# Minibinder variants against a probable subtilase-type protease inhibitor

The target is a probable subtilase-type protease inhibitor.

Target sequence: MLRRSAAISAATLLCLAGAAGTAEAGSTSLYAPSAVVLSVGKGTDSGAFTVLRAATLSCMPGPSGTHPAPKAACAELKAGFAGGGFEGLLASPNPDRACPQHFDPVTVTLDGVWEGTRTSWQYTFSNACVMGVTLNGGEAFAF

Starting minibinder: NKELVKEQIKELDKMKKELKKKGKLSDELEKIYKDTKKFLKEHEDDDDPTPVQAHADATMNLFQKVLNQ

Predicted complex (target, then binder):
Amino acid sequence: MLRRSAAISAATLLCLAGAAGTAEAGSTSLYAPSAVVLSVGKGTDSGAFTVLRAATLSCMPGPSGTHPAPKAACAELKAGFAGGGFEGLLASPNPDRACPQHFDPVTVTLDGVWEGTRTSWQYTFSNACVMGVTLNGGEAFAF
Amino acid sequence: NKELVKEQIKELDKMKKELKKKGKLSDELEKIYKDTKKFLKEHEDDDDPTPVQAHADATMNLFQKVLNQ
Repeated sequence: MLRRSAAISAATLLCLAGAAGTAEAGSTSLYAPSAVVLSVGKGTDSGAFTVLRAATLSCMPGPSGTHPAPKAACAELKAGFAGGGFEGLLASPNPDRACPQHFDPVTVTLDGVWEGTRTSWQYTFSNACVMGVTLNGGEAFAF
Repeated sequence: NKELVKEQIKELDKMKKELKKKGKLSDELEKIYKDTKKFLKEHEDDDDPTPVQAHADATMNLFQKVLNQ
């Protein structure tokens, strides 16, 4: 209850984007930023996870970042975002490709701010082949 | 927004040193550290602080995730 009341206050009208980076970050803004770090790593979110590759991506303002194709990545993330996550990226697996059944997990992660809200999302594939089939040529984690 | 960028770089430097001390500063994380600092410097004169805040926060969140492992 108090959290919502504080967000409405008239004090949020002006240049609050410069607010200190305390625990209240992103509570109010003149616009809803979308800026994330994407990573691909070995392991699972609950086990030994080693980051292999990562990229920064800013979609609002943007597209920009270290991602090799920021415009395409931002469009894909926008289209795949629903219900606080990016499960839409998993929605169109390649139906014509088969993968080995061994367990050598690969995890993708997304962390940052999406449309003004702090966002953390991840997904673990049983192996790299399954990741390729499931993401089906998507740009978001193609770095 | 030079003062904001200066503080963000200071915090990034602190986290990079902590990653190195713990043996968790991979070549890829060092690249992200350098690229983030470059972005912040390139945009430090922008009137809108949101791009630099967003990029710095995203990198700090990744570094904190690695530090917490």

All structures and binding effects here come from computation rather than measurement, so they may be mistaken.

## Position 32 on the binder's second helix

I32N underperforms the starting design in silico. The replacement trades a branched hydrocarbon side chain for a small polar amide. Neither design has a dependable placement on the target, so the loss cannot be traced to a contact. The starting design remains the reference, the best design so far.

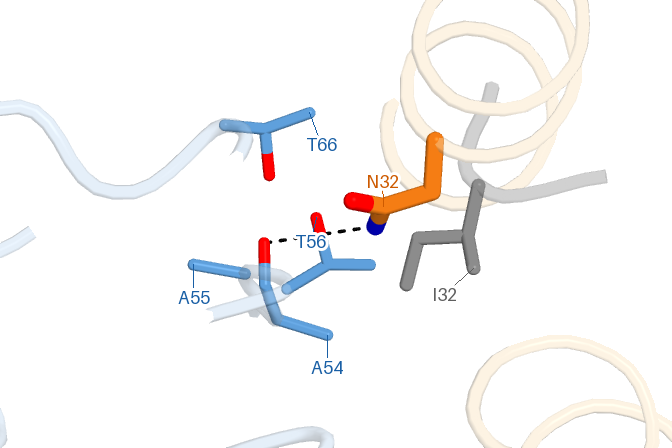
I32N is shown with target A54, A55, T56 and T66; in close-ups the old side chain is gray, the new one orange and target residues blue. The close-ups each come from a single predicted structure, whose polar contacts are dashed; the text counts only contacts that most of the models share.

I32R is predicted to weaken binding. Arginine puts a long, positively charged side chain at the same position, and how the binder docks remains uncertain.

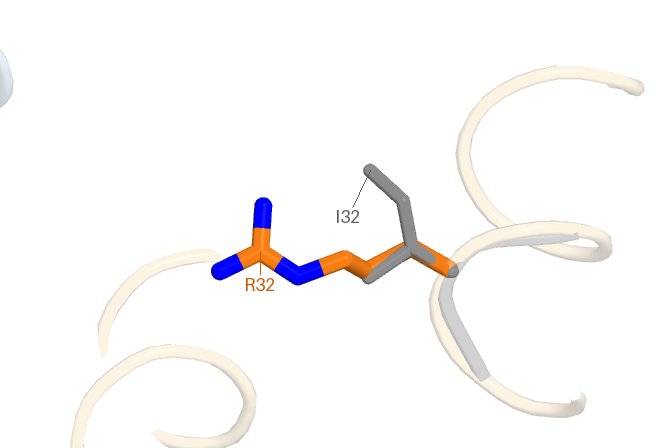
I32R is shown with the old binder overlaid on the new pose and no target residue near enough to draw.

With I32M, predicted binding is weaker than the reference's. Methionine keeps the hydrophobic character but is unbranched and more flexible. Together these variants suggest that isoleucine's shape matters, although without a trustworthy complex this could reflect either the binder's own fold or its fit to the target.

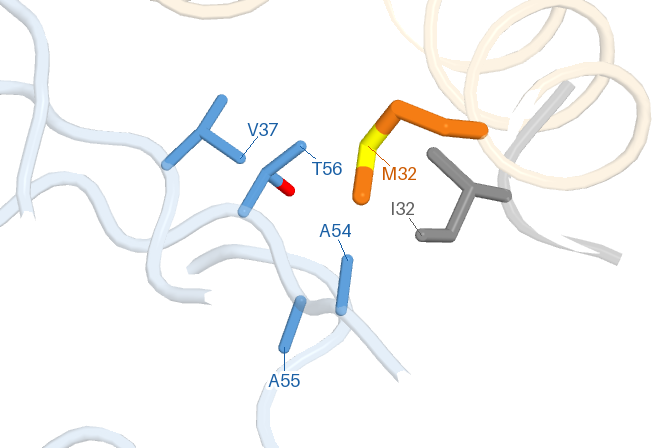
I32M is shown with target V37, A54, A55 and T56.

## Along the binder's third helix

L62K underperforms in silico. It exchanges a leucine for a flexible, charged lysine, which is generally costly to bury. Whether that happens here is unclear, since neither design settles on a site.

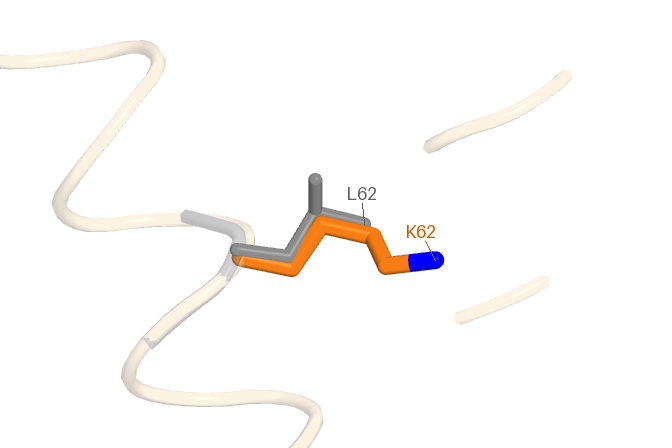
L62K is shown with the old binder superimposed on the new pose and no target residue close enough to appear.

Predicted binding is weaker with T59M. A short, hydroxyl-bearing side chain becomes a longer nonpolar one, and no reliable interface emerges to explain the result.

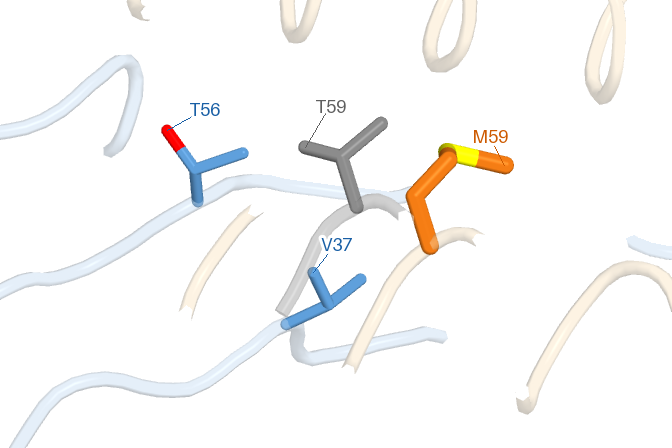
T59M is shown with target V37 and T56.

A58R is predicted to weaken binding. Replacing alanine's methyl group with arginine adds both bulk and charge. The binder's position stays too uncertain to tell which matters.

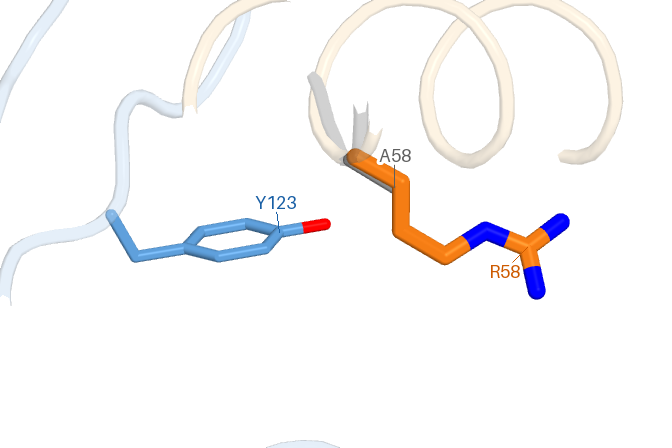
A58R is shown with target Y123, the old binder overlaid on the new pose.

The A58I variant underperforms the reference in silico. Isoleucine adds bulk without charge, so charge alone is unlikely to account for both losses at this position. The docking is still unresolved.

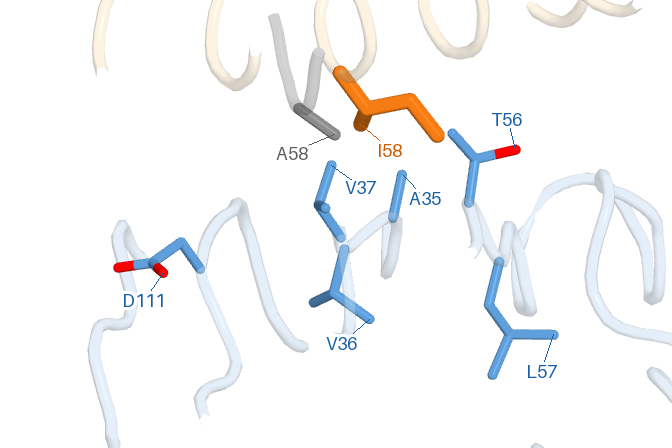
A58I is shown with target A35, V36, V37, T56, L57 and D111.

For L62R, predicted binding is weaker. Like lysine, arginine places a long cation where leucine was, and it likewise yields no credible contacts to interpret.

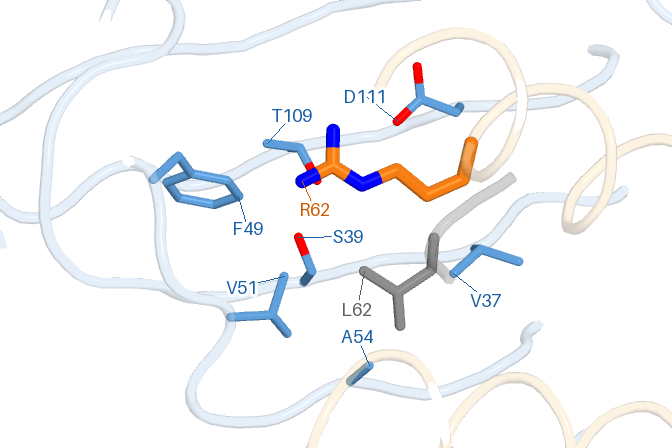
L62R is shown with target V37, S39, F49, V51, A54, T109 and D111.

A58V underperforms in silico, again without a well-defined complex. Even this modest enlargement is disfavored. Alanine is both smaller and a better helix former than arginine, isoleucine or valine, and either property could underlie the pattern.

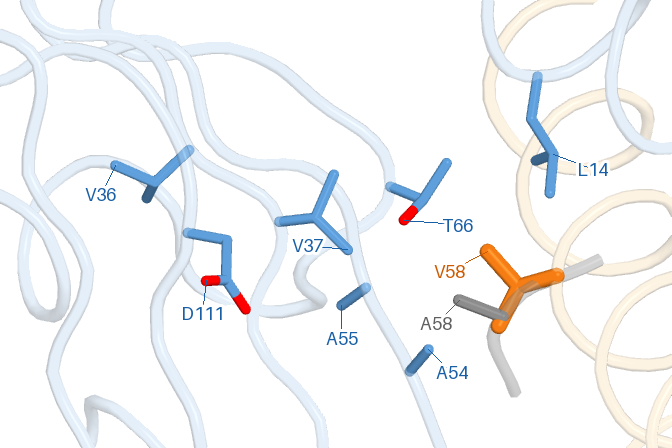
A58V is shown with target L14, V36, V37, A54, A55, T66 and D111.

K65H is predicted to weaken binding. Near the end of the helix, a long charged side chain gives way to a shorter, mostly neutral ring. With both placements in doubt, contacts offer no explanation.

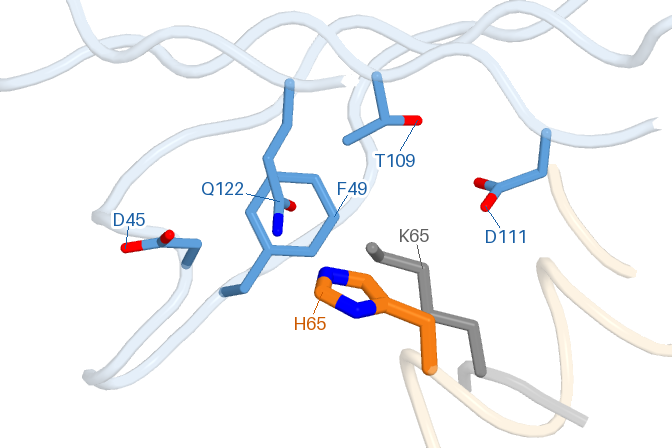
K65H is shown with target D45, F49, T109, D111 and Q122.

T59F gives weaker predicted binding and no convincing docking. Phenylalanine, like methionine, is considerably larger than threonine, so a limit on size here is possible but unproven.

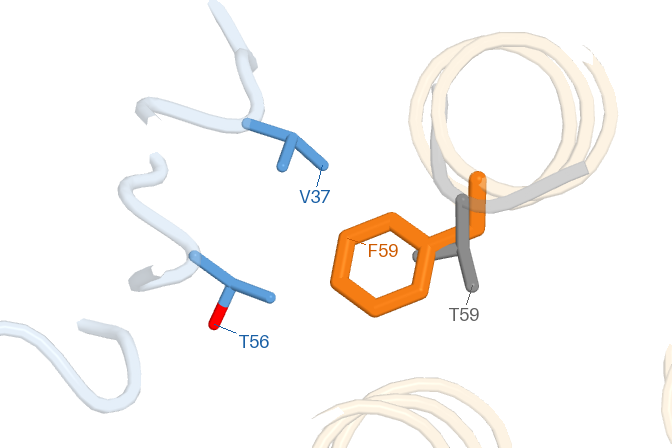
T59F is shown with target V37 and T56, the old binder superimposed on the new pose.

L62S leaves predicted binding about unchanged, and the starting design stays the reference. Serine removes most of the leucine side chain. A tie between designs that both lack a settled binding mode says little about what this position could contribute to an interface.

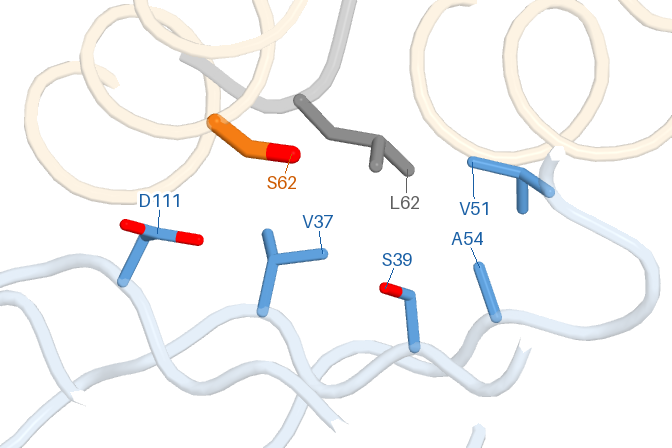
L62S is shown with target V37, S39, V51, A54 and D111.

T59V outperforms the reference in silico by a wide margin and takes its place. The binder now docks in a defined way, with its V59 against target V37, a strand residue. Valine has nearly the shape of threonine but carries a methyl group in place of the hydroxyl. It probably lets the helix lie against that nonpolar side chain without burying an unsatisfied polar group. Since methionine and phenylalanine both underperform threonine, the position seems to need a side chain that is compact as well as hydrophobic.

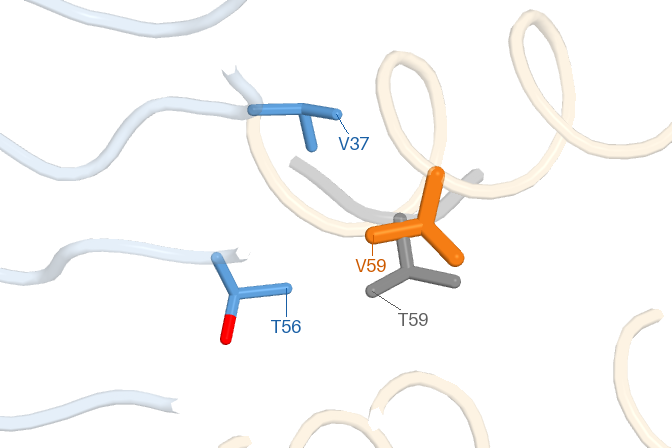
T59V is shown with target V37 and T56.

## Position 39 on the binder's second helix

F39Y, made on the T59V reference, is predicted to weaken binding greatly. Binder F39 rests on target A35, whereas the tyrosine variant loses any dependable placement. The only chemical difference is a hydroxyl at the tip of the ring. A plausible reading is that this contact offers neither the room nor a hydrogen-bonding partner for it.

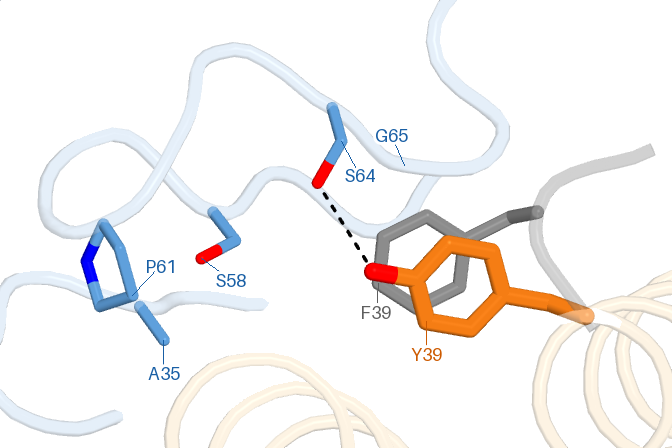
F39Y is shown with target A35, S58, P61, S64 and G65.

## The third helix and the target's strands

With L62M, predicted binding is much weaker. In the reference, binder L62 fits against target V37, V51 and A54. Methionine keeps only the contact with V37, and the whole binder shifts. Binder E28 leaves target A54 for L52, while binder I32 and D35 lose, respectively, their packing and their hydrogen bond with target T56. New contacts from binder T50 to target Y31 and from binder P51 to target P61 do not compensate. Once the binder is docked, leucine's forked end appears to span this nonpolar patch better than an unbranched chain does.

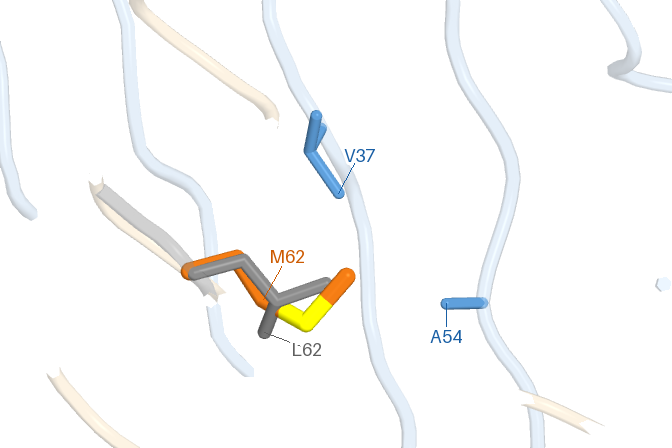
L62M is shown with target V37 and A54, the old binder overlaid on the new pose.

K65R underperforms the T59V reference by a large margin in silico. Binder K65 lies against target F49. The arginine instead forms salt bridges with target D45 and D111, touches T109 and donates a hydrogen bond to S120. These look attractive, but the binder moves as well. Its E28 now meets target L52, its L29 meets target V51 and its T50 meets target Y31, while the second helix loses the same contacts with target A54 and T56 as in L62M. The cost probably lies in this displacement more than in arginine itself, and the new salt bridges do not offset it.

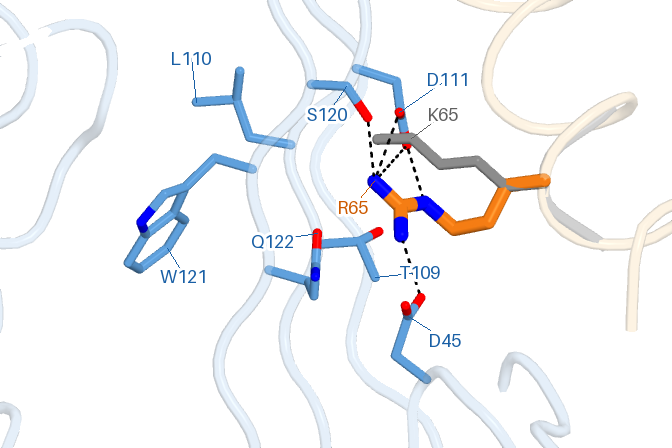
K65R is shown with target D45, T109, L110, D111, S120, W121 and Q122, the old binder overlaid on the new pose.

H55F is predicted to strengthen binding, and T59V/H55F becomes the reference. Binder H55 packs against target A35, V36 and T56 and makes a hydrogen bond to the backbone of A35. Phenylalanine gives up that bond, keeps the packing and extends it to target V37. Nearby, binder A54 gains a contact with target R118 and binder D57 forms a salt bridge with it, while binder D35 loses touch with target G65. The larger, nonpolar ring likely suits this mostly hydrophobic strand surface well enough to outweigh the lost hydrogen bond, and the contacts with R118 may also contribute.

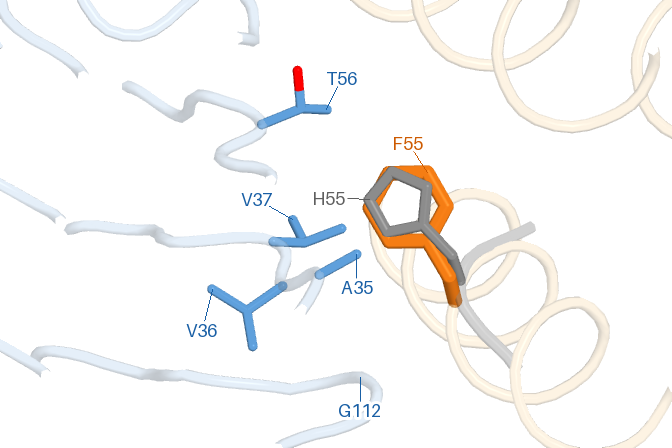
H55F is shown with target A35, V36, V37, T56 and G112.

K65R, now made on T59V/H55F, leaves predicted binding essentially the same and is not carried forward. Lysine and arginine both lie against target F49 and V51, presumably through their hydrocarbon stems, although binder V66 loses its contact with target V51. This time the binder stays in place. One interpretation is that F55 anchors it firmly enough to resist the earlier shift. The effect of this replacement evidently depends on the rest of the interface.

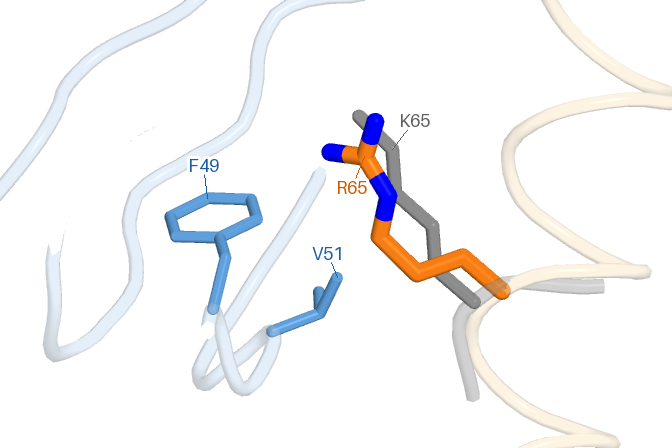
K65R is shown with target F49 and V51.

## What the target wants from a binder

The best design overall is T59V/H55F. It far outperforms the starting design in silico, and its interface is modelled with confidence.

Final minibinder: NKELVKEQIKELDKMKKELKKKGKLSDELEKIYKDTKKFLKEHEDDDDPTPVQAFADAVMNLFQKVLNQ

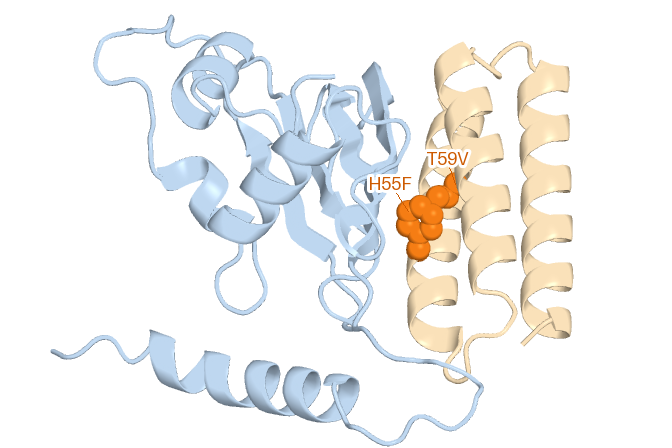
The whole final complex is shown with the target in pale blue, the binder in pale orange and the side chains that differ from the start as orange spheres.

The predictions favor a nonpolar helix face laid across the target's strands and centered on target V37, which binder F55, A58, V59 and L62 all touch. Position 59 is best served by a compact hydrophobic side chain, with valine preferred over threonine, methionine and phenylalanine. At position 55, phenylalanine is preferred to histidine and covers target A35 through V37 as well as T56. Position 62 favors leucine, reaching toward target V51 and A54. Alanine is preferred at position 58, though its alternatives were tried only before the binder had a defined placement.

The binder's second helix supplies the other side of the modelled interface. Its I32 lies against target A54, A55, T56 and T66, and is favored over the alternatives tried, with the same caveat as for position 58. Binder F39 favors a plain aromatic ring against target A35. Binder D35 hydrogen-bonds to target T56 and binder E28 to the backbone of target A54.

Around this core, binder H43 hydrogen-bonds to target Y31, binder D47 to target S27 and binder Q69 to the backbone of target V51. Binder D57 pairs with target R118, and binder P51 sits against target P33 and V113. These positions, like 28 and 35, were never varied, so their importance is untested. Position 65 accepts either lysine or arginine against target F49 and V51 once F55 is present.

The predictions argue against hydroxyl groups at binder positions 39 and 59, larger side chains at 58 and 59, and methionine or long cations at 62. They also disfavor new contacts, even salt bridges, that come at the price of the second helix's hold on target A54 and T56.